The starting design was a 70-residue minibinder that lay against a DUF2452 domain-containing protein, mainly along its first helix.

Target: MKKPDNVADNPGLLPYGSNIGAPAIKVENIEGWKQSNAKKVNDQFQAKFEEIREEYFRLIEDYQWNELVYSAQYNFEPLIGEVYHVYRSAKGTTFLSIVSPSEWNQEHISSFRLDSNNKWSKV

Starting design: SLSAAERARRERIRHLRNKIIGLRQALVKTEAAEEEQRKGRRVPEQNPEAEELRGFLARTEQRLAAVEAQ

The two are predicted to dock like this:
Amino acid sequence: MKKPDNVADNPGLLPYGSNIGAPAIKVENIEGWKQSNAKKVNDQFQAKFEEIREEYFRLIEDYQWNELVYSAQYNFEPLIGEVYHVYRSAKGTTFLSIVSPSEWNQEHISSFRLDSNNKWSKV
Amino acid sequence: SLSAAERARRERIRHLRNKIIGLRQALVKTEAAEEEQRKGRRVPEQNPEAEELRGFLARTEQRLAAVEAQ
Repeated sequence: MKKPDNVADNPGLLPYGSNIGAPAIKVENIEGWKQSNAKKVNDQFQAKFEEIREEYFRLIEDYQWNELVYSAQYNFEPLIGEVYHVYRSAKGTTFLSIVSPSEWNQEHISSFRLDSNNKWSKV
Repeated sequence: SLSAAERARRERIRHLRNKIIGLRQALVKTEAAEEEQRKGRRVPEQNPEAEELRGFLARTEQRLAAVEAQ
């Protein structure tokens, strides 16, 4: 059996940026209790890191959606609680419309609901 | 106090009224842009954007009337 032995030295205790190459708590000459608990601690840190990573990506995605909608062209005042639709025109411009994708033949990008804080959420 | 059916009807009415408001706003701006082009010596024979919006508005008004008559 062939196995590159970088795993023990690379788990998720690195402070930033990589799931590969991260050091681990070494368990050489450690009693079974220490080995088991060190693994549990490593798993807890990894779980928290993934949680933070997911929150960061959600924040970025929300920002990008709002940038898209607030930069789009529209000729009406959106109302809180209503759903509106973003399209790409034949000229390549992005516009927001009340008309749903099922009501006409336009290149639909996505649809969004305006909330009470004036933030757009993808539906 | 209100039944689920009556809440849904009221929500549909509110949604249709909000849609009509937005369509009227869009139509007004579309017609204003057409008038500015006409003053610049460019007069299209018809404005397909405005006609399309008038169609959506008419259908939405018919749906609202139907729901209100229930």

On that helix, binder R14, H15 and N18 met target E82, and binder K19 formed a salt bridge with target E103. Binder K19 and L23 rested on target I98, while binder Q25, A26 and K29 followed the target's N75–E77 loop. From helix 2, binder E52 and F56 reached target W104.

All structures, and all verdicts on whether binding rose, fell or held, were computed rather than measured. Each round altered the best design so far, called the template, and was compared with it.

## Round 1: N18D/F56Q

N18D/F56Q was expected to hurt badly, leaving no reliable binding pose. Binder N18 had hydrogen-bonded to target E82, and binder F56 had covered target V99, E103 and W104. Charge repulsion at the first site or lost aromatic packing at the second could have been responsible.

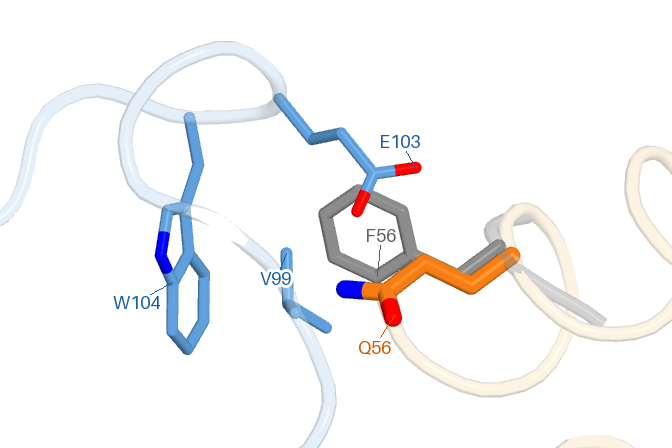
F56Q overlaid on the earlier pose near target V99, E103 and W104, with the old side chain gray, the new orange and target residues blue. Each close-up shows one of several predicted models, with close polar atoms joined by dashes; the discussion ignores those that don't recur across predictions.

## Round 2: R14Y/K29R

R14Y/K29R, in helix 1, was expected to help and became the template. Binder Y14 only grazed target E82, giving up a salt bridge. Binder R29 stayed against target N75 and added a hydrogen bond to its backbone, while binder T30 also bonded to N75. These gains may have outweighed the loss, though neither substitution was tested alone.

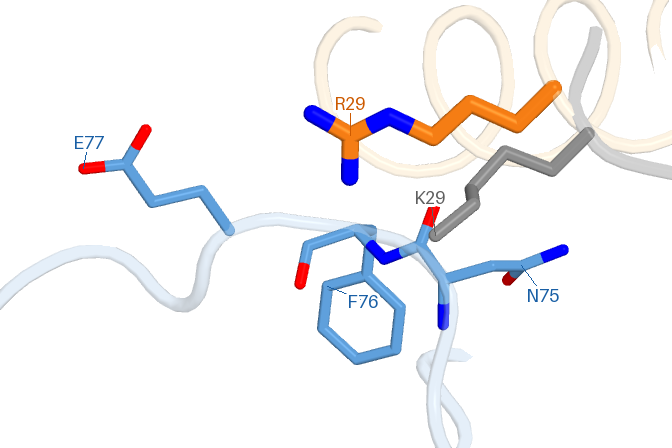
K29R beside target N75, F76 and E77.

## Round 3: K19Y/G22M

The helix 1 pair K19Y/G22M was expected to hurt severely, and the binder could not be placed with confidence. Tyrosine removed the charge that had paired with target E103. Methionine may also have crowded target F76 and I98, which the glycine had only brushed.

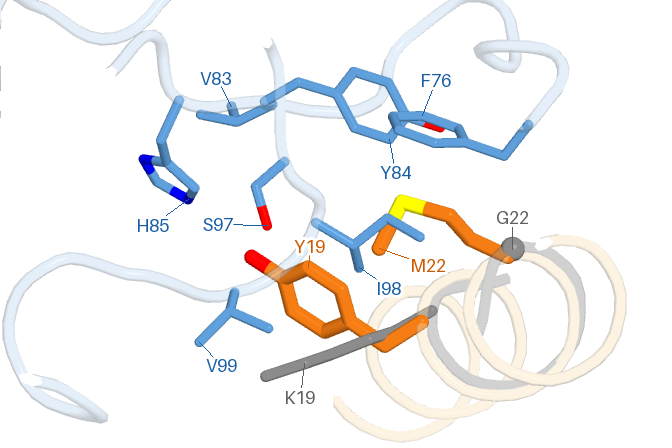
K19Y/G22M overlaid on the earlier pose near target F76, Y84 and I98.

## Round 4: H15N/A26L

H15N/A26L was expected to hurt greatly and gave no dependable pose. In helix 1, binder H15 had hydrogen-bonded to target E82, and binder A26 had lightly touched target N75 and F76. Asparagine may have lacked the reach, or leucine the room.

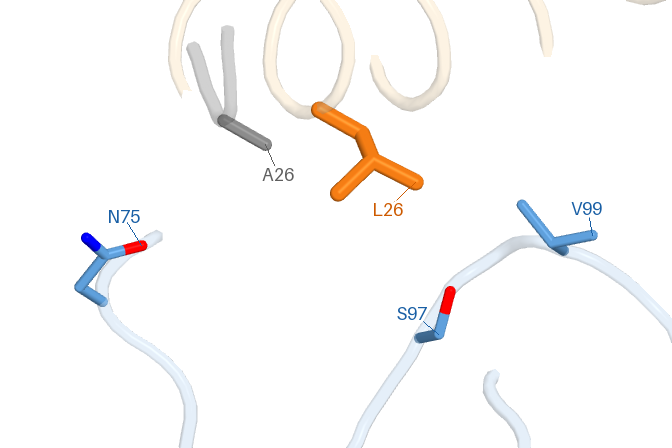
A26L beside target N75, S97 and V99.

## Round 5: K19L

On its own, K19L was expected to hurt badly, with no convincing pose. Binder K19 had both lain against target I98 and paired with target E103. Leucine offered hydrophobic surface without the charge, suggesting that packing alone was insufficient here.

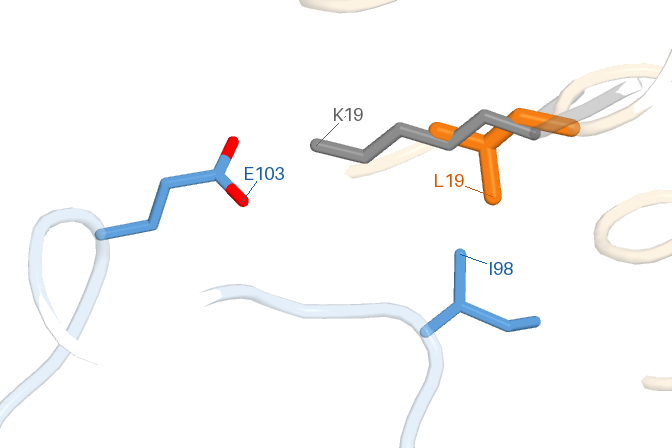
K19L overlaid on the earlier pose near target I98 and E103.

## Round 6: K19L/F56Q

K19L/F56Q was expected to hurt heavily and gave no reliable pose. It removed both the charge facing target E103 and the ring lying on target V99 and W104. Since K19L alone had been so damaging, the round said little about F56Q.

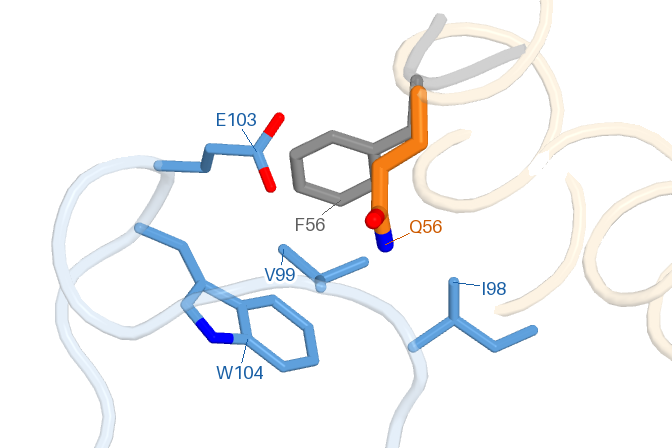
F56Q overlaid on the earlier pose near target I98, V99, E103 and W104.

## Round 7: K19R

K19R was expected to help and was carried forward. Arginine kept the packing against target I98 and the salt bridge to target E103, although binder F56 lost contact with E103. The contacts did not clearly explain the gain; arginine's longer reach and broader charged group may have suited the acid better.

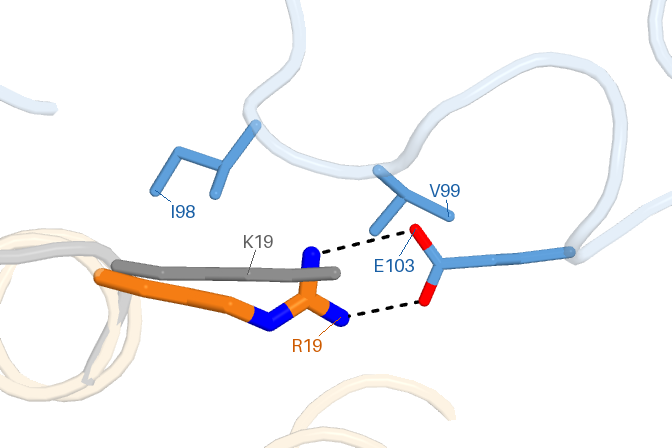
K19R beside target I98, V99 and E103.

## Round 8: F56D

In helix 2, F56D was expected to hurt severely, and no trustworthy pose emerged. The binder's phenylalanine had rested on target V99 and W104. A short, charged aspartate probably matched those nonpolar side chains poorly and may have repelled nearby target E103.

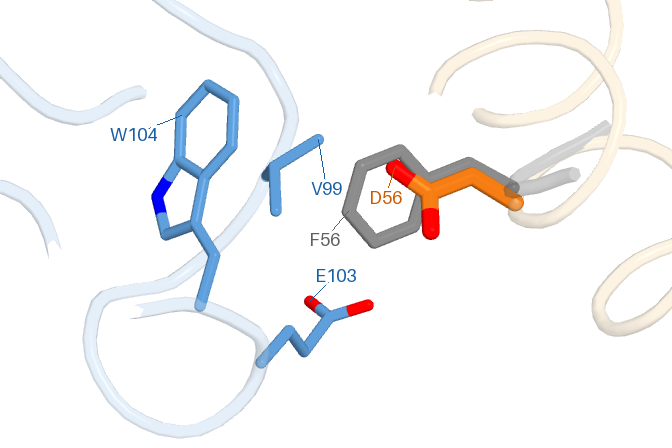
F56D overlaid on the earlier pose near target V99, E103 and W104.

## Round 9: T30N

The substitution T30N was expected to hurt greatly, leaving the pose uncertain. Binder T30, in helix 1, had hydrogen-bonded to target N75. Asparagine can also form such bonds, so the exact position of threonine's hydroxyl may have mattered more than polarity.

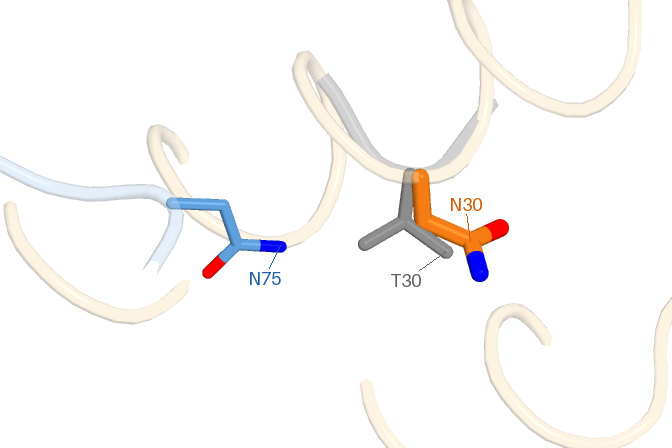
T30N overlaid on the earlier pose near target N75.

## Round 10: R29A/E52M

R29A/E52M was expected to hurt badly and yielded no credible pose. Alanine removed the helix 1 side chain that had lain along target N75 and bonded to its backbone. Methionine replaced a helix 2 glutamate that had touched target W104. Their effects could not be separated.

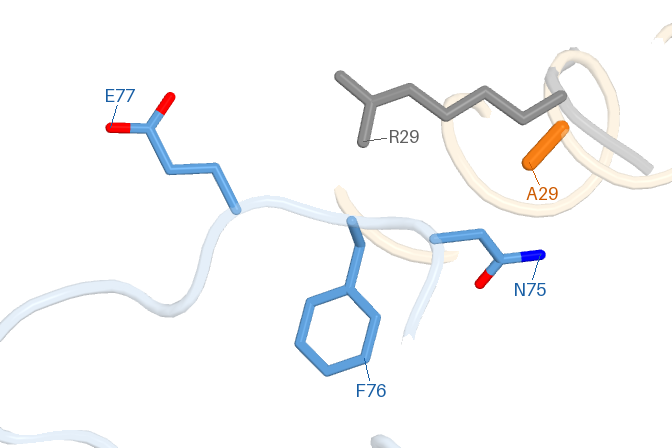
R29A overlaid on the earlier pose near target N75, F76 and E77.

## Round 11: R29K/N47P

R29K/N47P was expected to help, and the template took both substitutions. The restored lysine still touched target N75, without the backbone hydrogen bond. In the binder's loop, N47 had contacted only target F95, whereas P47 also reached target W104 and Q106.

Nearby, binder E45 gained a salt bridge to target K91, and binder Q46 met target F95 and bonded to the backbone of target L96. In exchange, binder A26 lost its backbone bond to target N75, and binder E52 and F56 left target W104. Proline may have stiffened the loop in a useful shape, though its effect was not isolated.

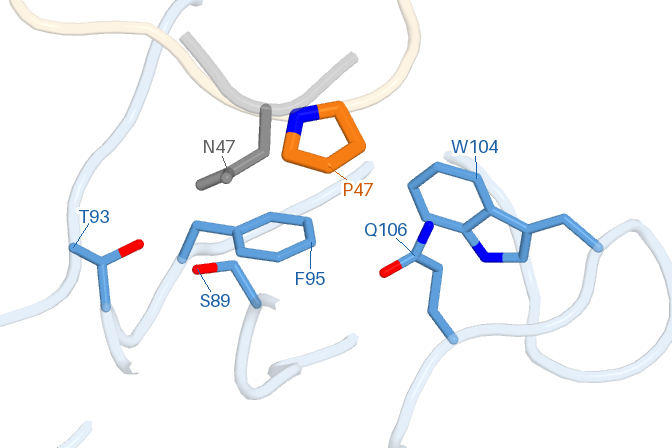
N47P beside target F95, W104 and Q106.

## Round 12: L23E/F56Y

Together, L23E/F56Y were expected to hurt severely, and the binder had no dependable placement. Glutamate put a charge where leucine had covered target I98, while tyrosine added a hydroxyl to the ring against target V99 and E103. Burying either polar group could have been costly.

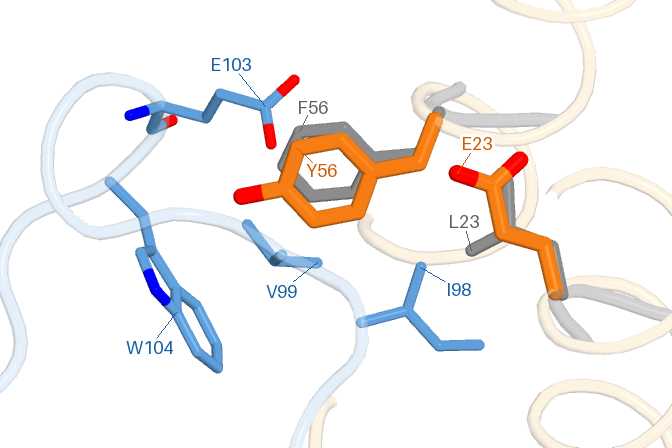
L23E/F56Y overlaid on the earlier pose near target I98, V99, E103 and W104.

## Round 13: N18Y/K29R

N18Y/K29R was expected to hurt. Binder Y18 still lay against target L79 and E82 but lost the hydrogen bond to E82, while binder R29 regained its bond to the target N75 backbone. Binder E45 traded its salt bridge with target K91 for simple packing and a hydrogen bond to target S89. The lost polar pairings may have been worth more than the new ones.

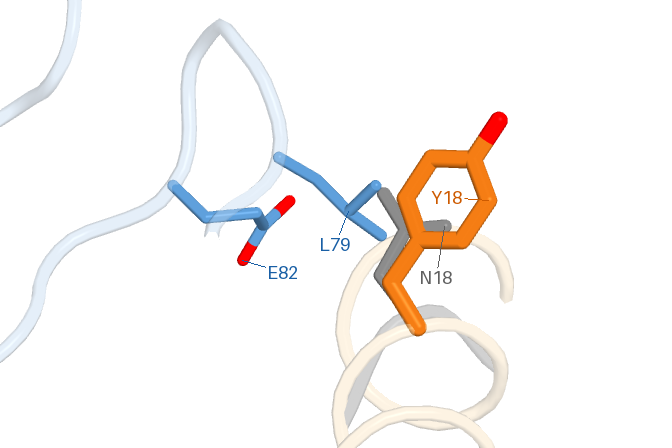
N18Y beside target L79 and E82.

## Round 14: G22Q/P47V

G22Q/P47V was expected to hurt, despite new contacts. Binder Q22 nestled among target F76, L79, Y84 and I98, hydrogen-bonding to Y84 and the target E77 backbone. Binder V47 touched target S89 and F95 but gave up W104 and Q106.

Binder H15 and N18 stopped packing against target E82, and binder E45 swapped its salt bridge to target K91 for packing there and bonds to target S89 and T93. Filling one space apparently did not offset the losses elsewhere, but either substitution could have caused the decline.

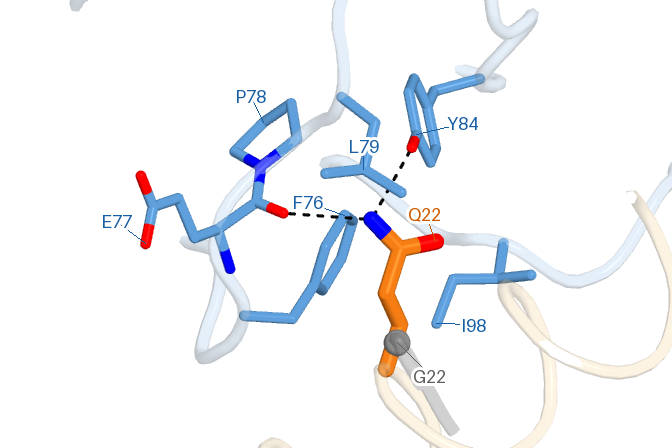
G22Q beside target F76, E77, L79, Y84 and I98.

## Round 15: L23P/E45K

L23P/E45K was expected to hurt heavily, and the pose shifted. Binder P23 still touched target I98, but proline may have distorted helix 1. In the loop, binder K45 kept the backbone bond to target Q73, while the charge reversal ended the salt bridge to target K91. Binder P48 gained contact with target F95, but binder T30 lost its bond to target N75.

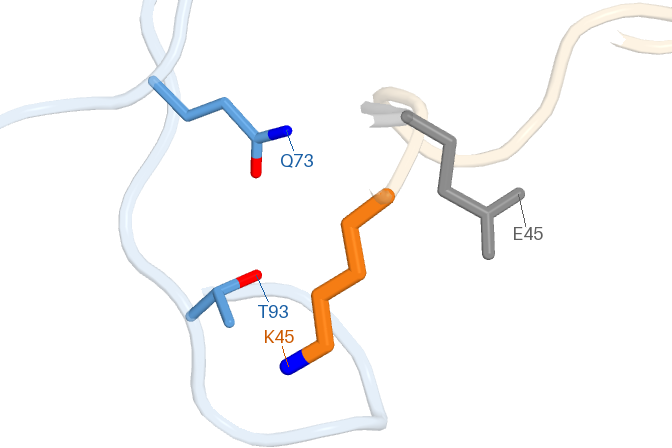
E45K near target Q73 and T93, with the old binder overlaid on the new pose.

## Round 16: L23D/A26T

In helix 1, L23D/A26T was expected to hurt badly and left no reliable pose. Aspartate replaced the hydrophobic partner of target I98. Branched threonine may also have disturbed the close backbone-to-backbone hydrogen bond between binder A26 and target N75.

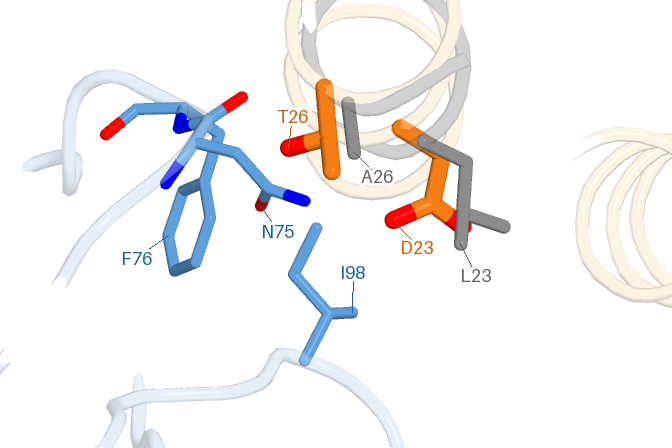
L23D/A26T overlaid on the earlier pose near target N75, F76 and I98.

## Round 17: N18I/P48L

N18I/P48L was expected to hurt greatly. Binder I18 stayed against target L79 and E82 without the hydrogen bond, and binder L48 kept the loop's contact with target W104. Binder Q46 lost its packing against target N75 and F95, although binder P47 and F56 gained contact with target Q73 and W104, respectively. The missing bond or a looser loop might have accounted for the drop.

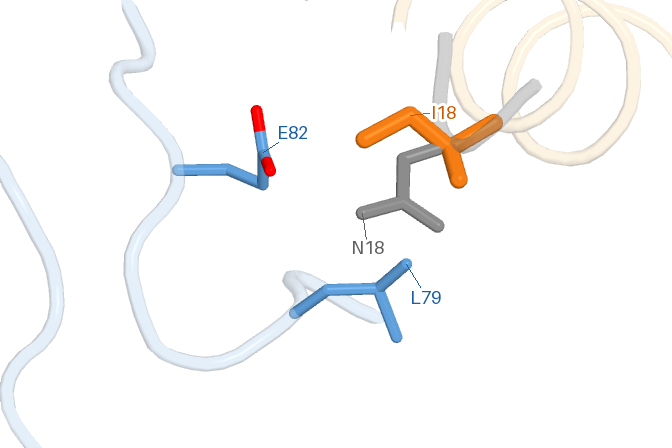
N18I beside target L79 and E82.

## Round 18: P44L

P44L was expected to make little difference and was not kept. Both proline and leucine only skimmed target Q73 from the binder's loop, suggesting a peripheral position. Binder E45 lost its backbone bond to target Q73 at no evident cost.

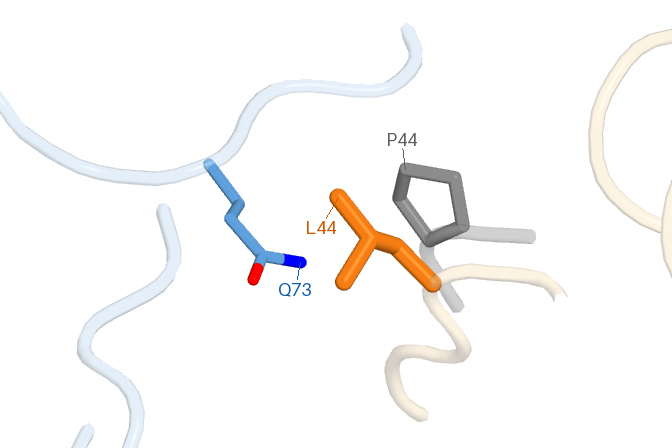
P44L beside target Q73.

## The resulting design

The best design was the template from round 11, carrying R14Y/K19R/N47P. It was predicted to bind far better than the start, with a confidently modelled interface.

Final design: SLSAAERARRERIYHLRNRIIGLRQALVKTEAAEEEQRKGRRVPEQPPEAEELRGFLARTEQRLAAVEAQ

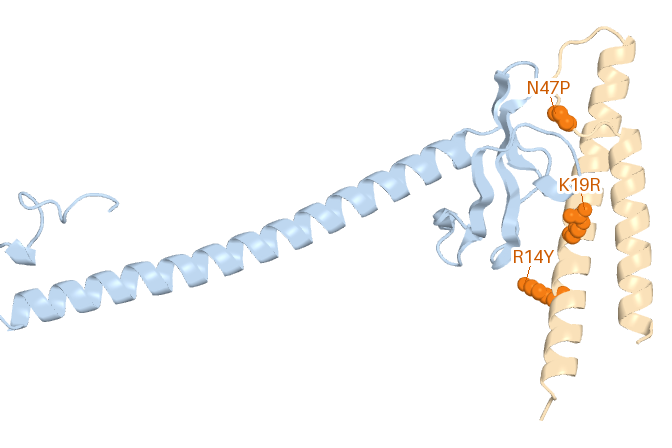
The final complex, with the target pale blue, the binder pale orange and side chains that differ from the start as orange spheres.

## What the target wanted

Along binder helix 1, the predictions favored hydrogen-bond donors at 15 and 18 for target E82, and a long positive side chain at 19, preferably arginine, for target I98 and E103. They also favored leucine at 23 against target I98, with binder Q25, a small A26, lysine or arginine at 29, and T30 lining the target's N75–E77 loop. Beyond that helix, the preferred binder had an acid at 45 for target K91, Q46 and prolines at 47 and 48 over target F95 and W104, and phenylalanine at 56 on target V99.

The clearest things to avoid, each tested alone, were leucine in place of the charge at binder position 19, asparagine at 30 and aspartate at 56. Paired substitutions argued less directly against acids or proline at 23, added bulk at 22 or 26, and losing the hydrogen bond at 18.